Substitutions in a nanobody against YhbY

The target is the ribosome assembly RNA-binding protein YhbY from Catenibacterium: MLNSKQKKFLRSEAHNLKPIFQVGKDGVGEKQINSINDALKAKELIKVKLLDTCPETVNEVALEISMGTKADVVHIIGHTIVFYKSSEKGIYKI

The starting nanobody, numbered sequentially rather than by an antibody scheme, is: QVQLQESGGGLVQAGGSLRLSCAASGSGGRIDTGGWYRQAPGKQRELVAHSTGSGRTRYADSVKGRFTISRDNAKNTVYLQMNSLKPEDTAVYYCNAAIIISPNESDDYWGQGTQVTVSS

Computed backbone of the complex, before any changes:
């Protein structure tokens, strides 16, 4: 679980990141959850974007991804969600 | 700033009931998705139940039929009614919610946890 200081730091680090996953008309599925988890292991901090065709709200997608990956939700803004999950790489020092 | 405040935990005998509450406080934030997780000693945190702003609910298989999540949007509060409690329900229960801060922004918050202990 992230505290306020950790969230503020990670939001600053995420500012210039580009989304590397998009969630479209099919919503969030198991295959996409697995790919997101792999990216979290490699990068620790990622952005996911919802397309207008997504049938779920941004807050529902954030919940489904955090449940499936065990990642922390750093920020939900617009149609974009920032996730963090620590790895053995220790890319971000929180 | 928004805070989630949990209440209703405690010690109860097997077969008993408890009702957990999670209230969001602070200026302007409203619970959208909200739910409950639990963590027993030496185990990973697991989902217990969640409710979306549209009213969809989901339960862990281990609690279906015994636990009921509900919400009172006027009080900005999410509840977990826990019936037919078993010793294996013993854990720290955490509230988690996405809070709508503004039309374009939500934040994810955790409560500090409340202990539930079910004695045999």
């Amino acid at each position: 679980m992230l505290n306020s200081k950790q969230k503020k730091f990670l939001r600053s680090e995420a500012h210039n990141l580009k989304p590397i996953f998009q969630v479209g008309k099919d919503g969030v599925g198991e295959k996409q959850i697995n790919s997101i988890n792999d990216a979290l292991k490699a990068k620790e901090l990622i952005k996911v974007k919802l397309l207008d065709t997504c049938p779920e709200t941004v807050n529902e997608v954030a919940l489904e991804i955090s449940m499936g990956t065990k990642a922390d939700v750093v920020h939900i803004i617009g149609h974009t969600i920032v996730f963090y999950k620590s790895s053995e790489k220790g890319i971000y020092k929180i | 700033q928004v805070q989630l405040q949990e209440s209703g935990g405690g010690l109860v005998q097997a077969g008993g009931s408890l009702r957990l509450s999670c209230a969001a406080s602070g200026s302007g934030g409203r619970i959208d998705t909200g739910g409950w997780y639990r963590q027993a000693p030496g185990k990973q945190r697991e989902l217990v139940a969640h409710s979306t702003g549209s009213g969809r609910t989901r339960y862990a298989d281990s609690v279906k039929g015994r636990f009921t999540i509900s919400r009172d949007n006027a009080k900005n509060t999410v509840y977990l009614q826990m019936n037919s409690l078993k010793p294996e329900d013993t854990a720290v229960y955490y509230c988690n919610a996405a809070i709508i801060i503004s039309p374009n922004e939500s934040d994810d918050y955790w409560g500090q946890g409340t202990q539930v202990t079910v004695s045999s």

Every structure and effect described here is predicted, and none comes from a measurement.

1. Q: Does A98->D enhance binding over the starting design, the first parent? A: No, predicted binding falls sharply. In the parent, A98 of CDR3 rests against the target's N59, whereas the variant has no reliable pose. A carboxylate is costly to strip of water, and this site probably offers nothing in return.

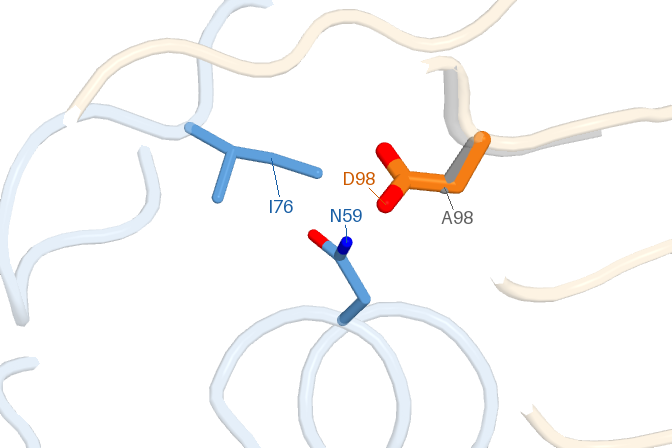
A98->D is laid onto the parent's pose near target N59 and I76, with the old side chain gray, the new one orange and target residues blue. Each close-up shows one of several predicted models, with close polar atoms joined by dashes; some don't hold up in repeat predictions, and the text doesn't count them.

2. Q: Does D32->N compromise binding relative to the parent? A: Yes, severely, according to the prediction. D32 in CDR1 touches and hydrogen-bonds to the target's N59, and the variant cannot be placed with confidence. Asparagine has nearly the same shape, so the charge or hydrogen-accepting strength of aspartate may be what matters.

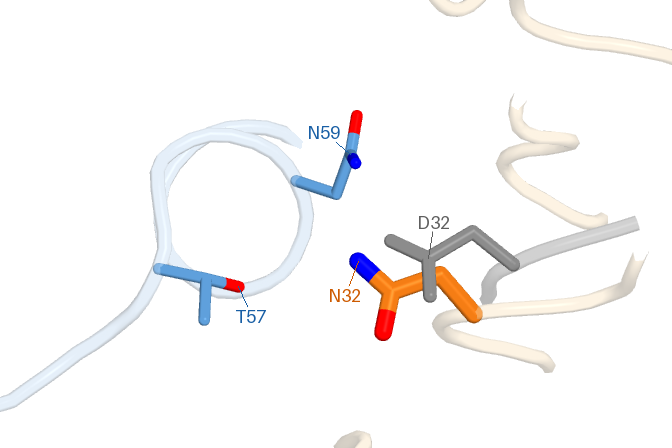
D32->N is shown with target T57 and N59.

3. Q: How do R58->W and D108->G together alter recognition of the target? A: Predicted recognition worsens. In CDR2, R58 forms a salt bridge with target E64 and lies against M67, while tryptophan finds no lasting contact. In CDR3, G108 keeps the backbone hydrogen bond to target K7 but loses the packing on V73. The binder's R45 also comes close to the like-charged target K70. Neither substitution can be blamed individually.

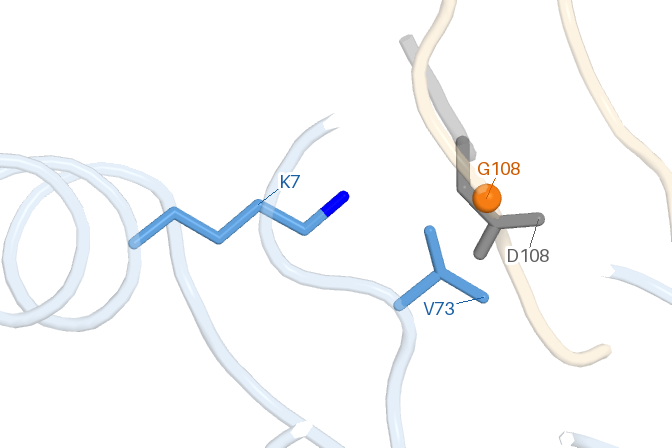
D108->G is shown with target K7 and V73.

4. Q: Might the S106->F variant be expected to bind more poorly? A: Yes, far poorer binding is expected. S106 in CDR3 hydrogen-bonds to target N59, sits against I76 and pairs its backbone with that of I76. With phenylalanine, no dependable pose emerges. The ring cannot supply the hydroxyl's bond and is probably too large for the space.

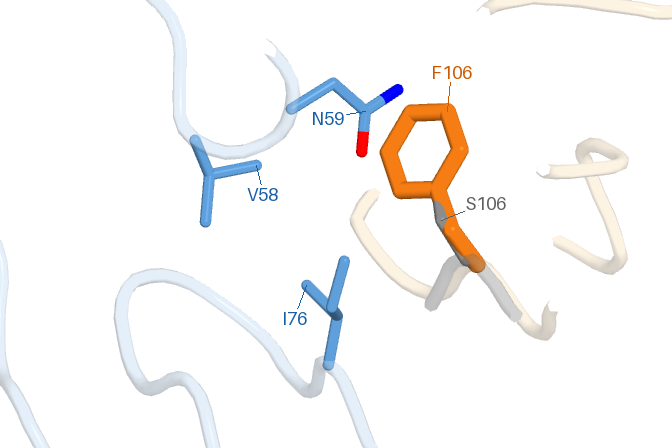
S106->F is shown with target V58, N59 and I76.

5. Q: Could you tell me whether A98->L with D108->Y makes a weaker binder? A: Yes, a much weaker one in the model. L98 reaches target I76 as well as N59, and Y108 retains the contacts with target K7 and V73. However, the binder's S106 loses its hydrogen bond to N59 and its packing on I76. The larger side chains may jointly disturb CDR3, though their effects cannot be separated.

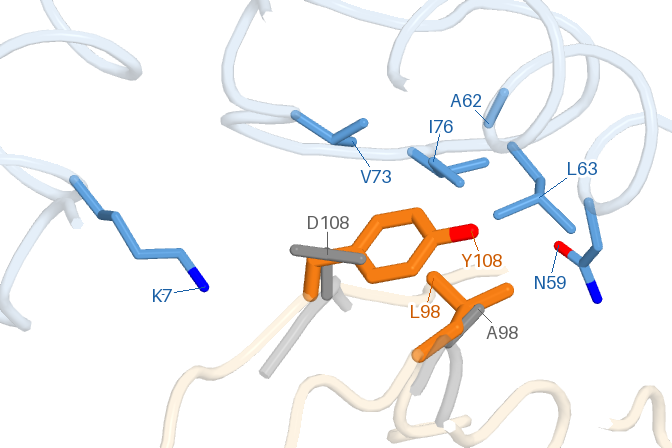
A98->L and D108->Y are shown with target K7, N59, L63, V73 and I76.

6. Q: Does D107->W enhance binding? A: No, it greatly reduces predicted binding. D107 in CDR3 forms a salt bridge with R11 on a target helix. Tryptophan instead spreads over target K7, R11, V74 and H75. The broader contact apparently cannot replace a negative charge beside these basic residues.

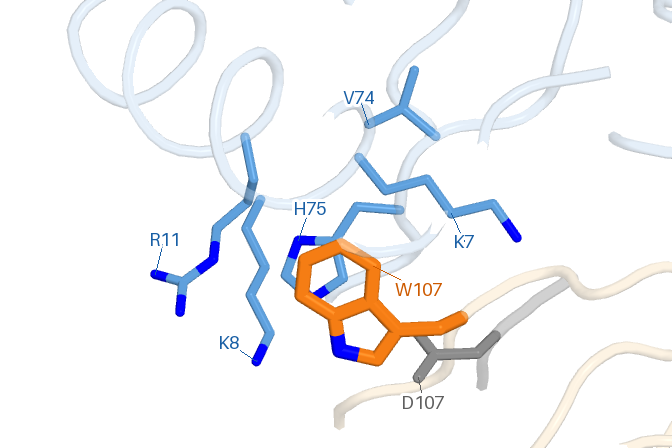
D107->W is shown with target K7, R11, V74 and H75.

7. Q: Do R56->K and Y109->F compromise binding? A: No, they are a predicted improvement, and this variant becomes the parent. R56 in CDR2 has no stable partner, but K56 forms a salt bridge with target E60, to which the binder's T52 also gains a hydrogen bond. Position 109 in CDR3 only grazes target K7 with either ring. The contacts at E60 are a plausible explanation, but neither substitution is tested alone.

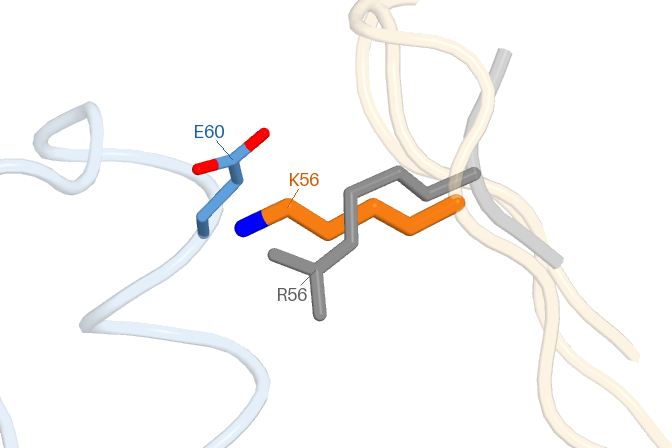
R56->K is shown with target E60.

8. Q: How does E105->Y alter recognition? A: It is modelled as far worse. E105 in CDR3 lies against target H75 and hydrogen-bonds to it. Tyrosine touches H75 and I77 but bonds to target R11 instead. Meanwhile, the binder's T52 and K56 lose their polar links to target E60, and its N104 loses a hydrogen bond to the target's G78 backbone. The ring may unsettle the fit well beyond its own site.

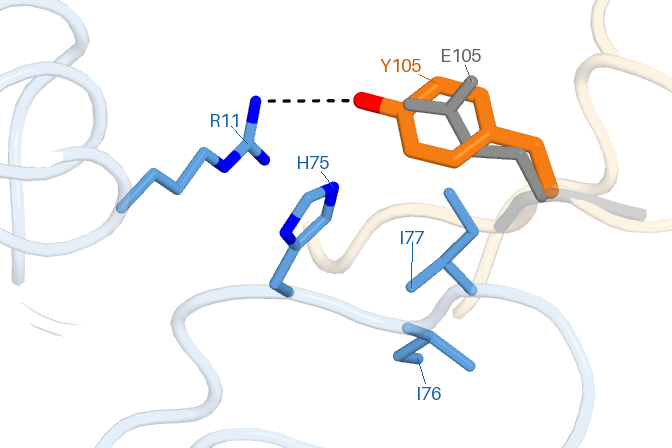
E105->Y is shown with target R11, H75, I76 and I77.

9. Q: Might F109->M be expected to bind more poorly? A: No, it should bind better by this prediction, and it is carried forward as the parent. Methionine, like phenylalanine, merely brushes target K7, so the contacts do not explain the gain.

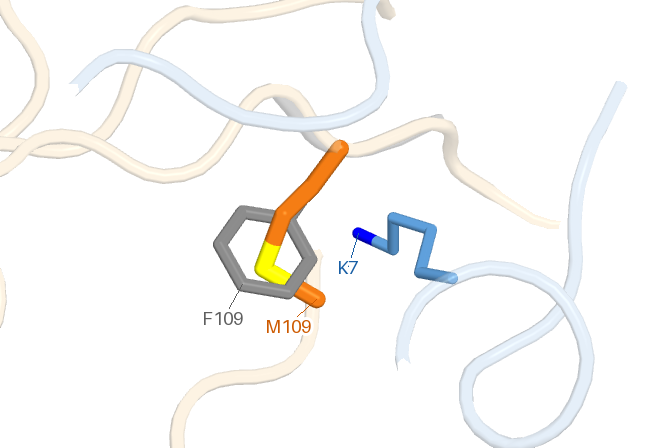
F109->M is shown with target K7.

10. Q: Could you tell me whether S106->A weakens the binder? A: Yes, it is predicted to be much weaker. Alanine preserves both the backbone pairing and the packing with target I76, losing only the hydrogen bond to target N59. Since a small replacement fares badly as well as a large one, the serine hydroxyl itself appears important.

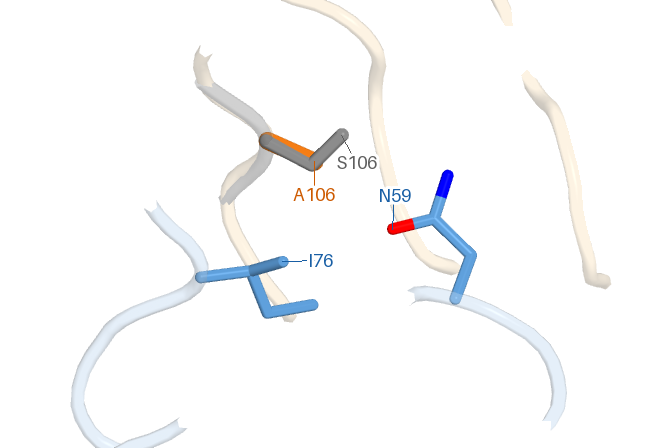
S106->A is shown with target N59 and I76.

11. Q: Does R58->D enhance binding? A: No, predicted binding is essentially unaltered, and the parent stays. Aspartate gives up the salt bridge to target E64 and the packing on M67 without finding another partner. Arginine therefore seems to contribute little overall, perhaps because pairing its charge barely repays the loss of surrounding water.

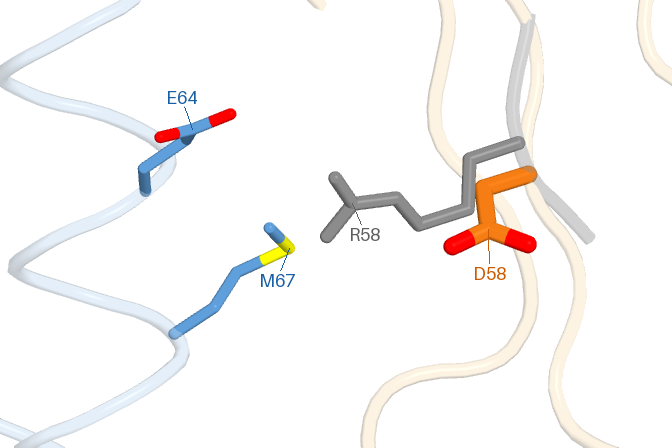
R58->D is shown with target E64 and M67.

12. Q: Does D107->E compromise binding? A: No, it roughly matches the parent in the prediction, and is not adopted. D107 in the current parent forms salt bridges with target K7 and R11, and glutamate keeps them, although a few contacts shift in CDR1 and CDR2. Those long, flexible partners appear to need a negative charge more than an exact side-chain length.

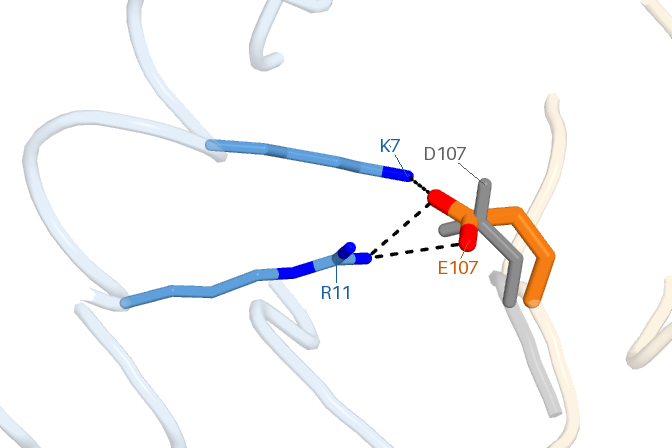
D107->E is shown with target K7 and R11.

13. Q: How does D108->N alter recognition? A: Computed recognition worsens. The backbone hydrogen bond to target K7 and the packing on V73 both survive, so direct contacts do not account for the decline. The aspartate's charge may help at longer range, near the target's basic helix.

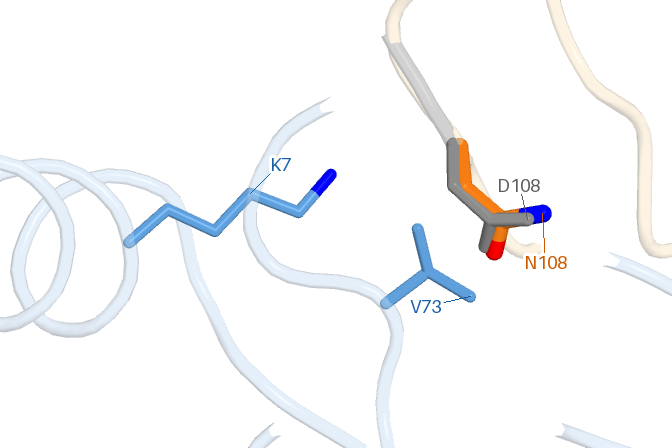
D108->N is shown with target K7 and V73.

14. Q: Might R58->Y be expected to bind more poorly? A: No, better binding is expected, and this variant becomes the parent. Tyrosine replaces the salt bridge to target E64 with a hydrogen bond and covers L63 as well as M67. Some other contacts rearrange, with the binder's T33 moving from target E60 to L63. A ring tipped with a hydroxyl plausibly suits this helix face, where nonpolar residues border an acid.

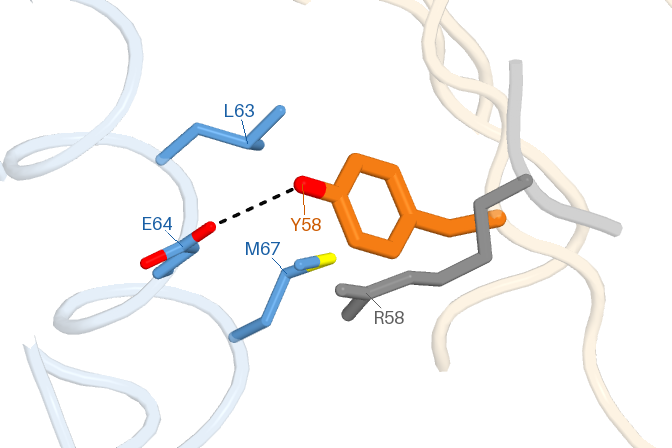
R58->Y is shown with target L63, E64 and M67.

15. Q: Could you tell me whether D108->W makes a weaker binder? A: Yes, a weaker one is predicted. Tryptophan keeps the contacts with target K7 and V73, hydrogen-bonds to N59, and extends its packing to N59, A62, L63 and I76. That added surface brings no net benefit. As with asparagine, losing the negative charge may be the cost.

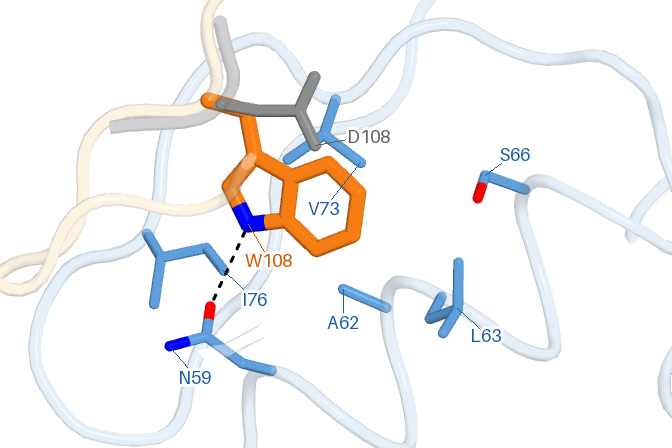
D108->W is shown with target N59, A62, L63, V73 and I76.

16. Q: Does T33->E enhance binding? A: No, modelled binding drops steeply. T33 in CDR1 nestles against target N59 and L63, and the glutamate variant has no convincing pose. A longer, charged side chain probably fits badly between a hydrophobic leucine and the target's acidic E60.

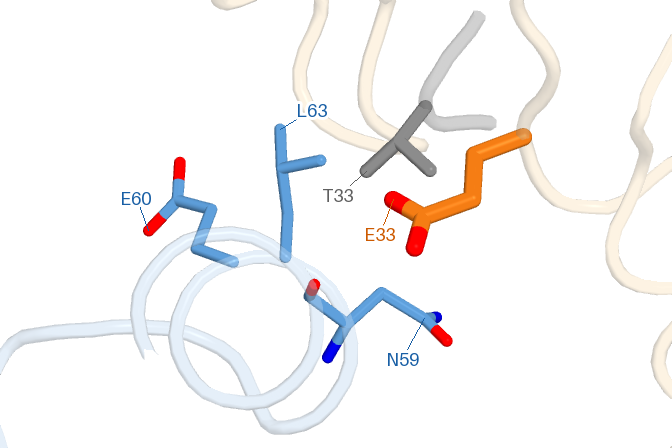
T33->E is shown with target N59, E60 and L63.

17. Q: Do A98->I and N104->S compromise binding? A: No, they are predicted to about match the parent, which is retained. I98 adds target L63 and I76 to its contact with N59. S104 in CDR3 keeps the backbone pairing with target G78 but loses the side-chain bond to it. A gain and a loss may cancel, or both substitutions may be neutral.

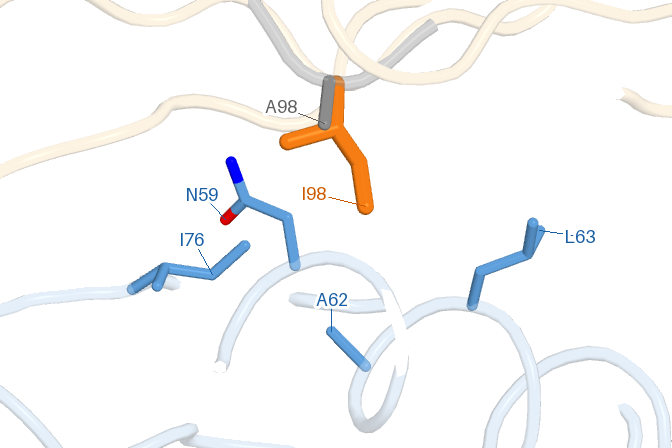
A98->I is shown with target N59, A62, L63 and I76.

18. Q: How does T52->I alter recognition? A: Predicted recognition worsens. T52 in CDR2 sits against target E60, and isoleucine keeps that contact while also reaching L63. Removing a hydroxyl from beside the carboxylate may cost more than the added packing returns.

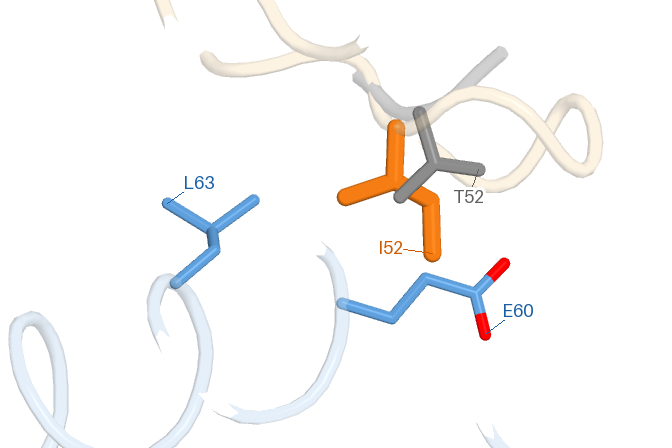
T52->I is shown with target E60 and L63.

The best design is variant 14, which carries R56->K, R58->Y and Y109->M (by way of phenylalanine). It has a confidently modelled interface and is predicted to bind far better than the starting design.

Its sequence is: QVQLQESGGGLVQAGGSLRLSCAASGSGGRIDTGGWYRQAPGKQRELVAHSTGSGKTYYADSVKGRFTISRDNAKNTVYLQMNSLKPEDTAVYYCNAAIIISPNESDDMWGQGTQVTVSS

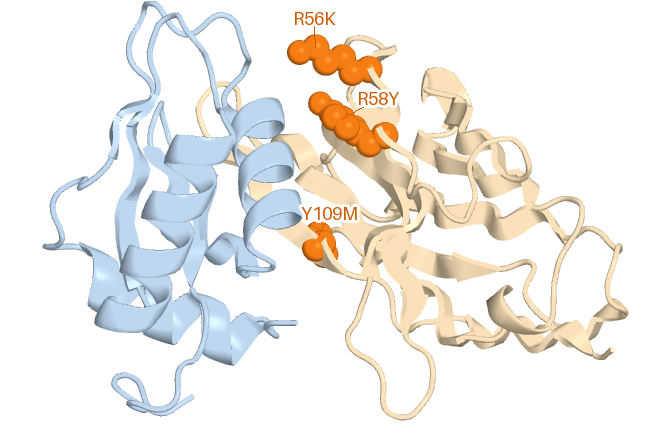
The final complex is shown with the target pale blue, the binder pale orange and the side chains that differ from the start as orange spheres.

The predictions favor a binder whose CDR3 runs along the target's strand edge, with N104 and S106 pairing through their backbones with target G78 and I76. They favor keeping serine at binder position 106 and aspartate at 32, both hydrogen-bonded to target N59, and glutamate at 105 against target H75. Binder position 107 needs an acid of either length for target K7 and R11, while 108 does best as aspartate.

Along the target helix bearing E60, L63, E64 and M67, the favored binder has threonines at 33 and 52 and tyrosine at 58. Lysine at 56 pairs with E60, although its benefit is seen only alongside another substitution. Position 98 suits alanine and tolerates isoleucine, at least in combination with N104->S. Methionine is preferred to phenylalanine at 109, for reasons the contacts leave open.

The predictions argue against acids at binder positions 33 and 98, against neutralising 32, 105, 107 or 108, and against removing the hydroxyl at 52 or 106. Large aromatic side chains at 105 through 108 fare poorly even when they touch more of the target, which suggests that well-placed charges and hydrogen bonds matter more here than added surface.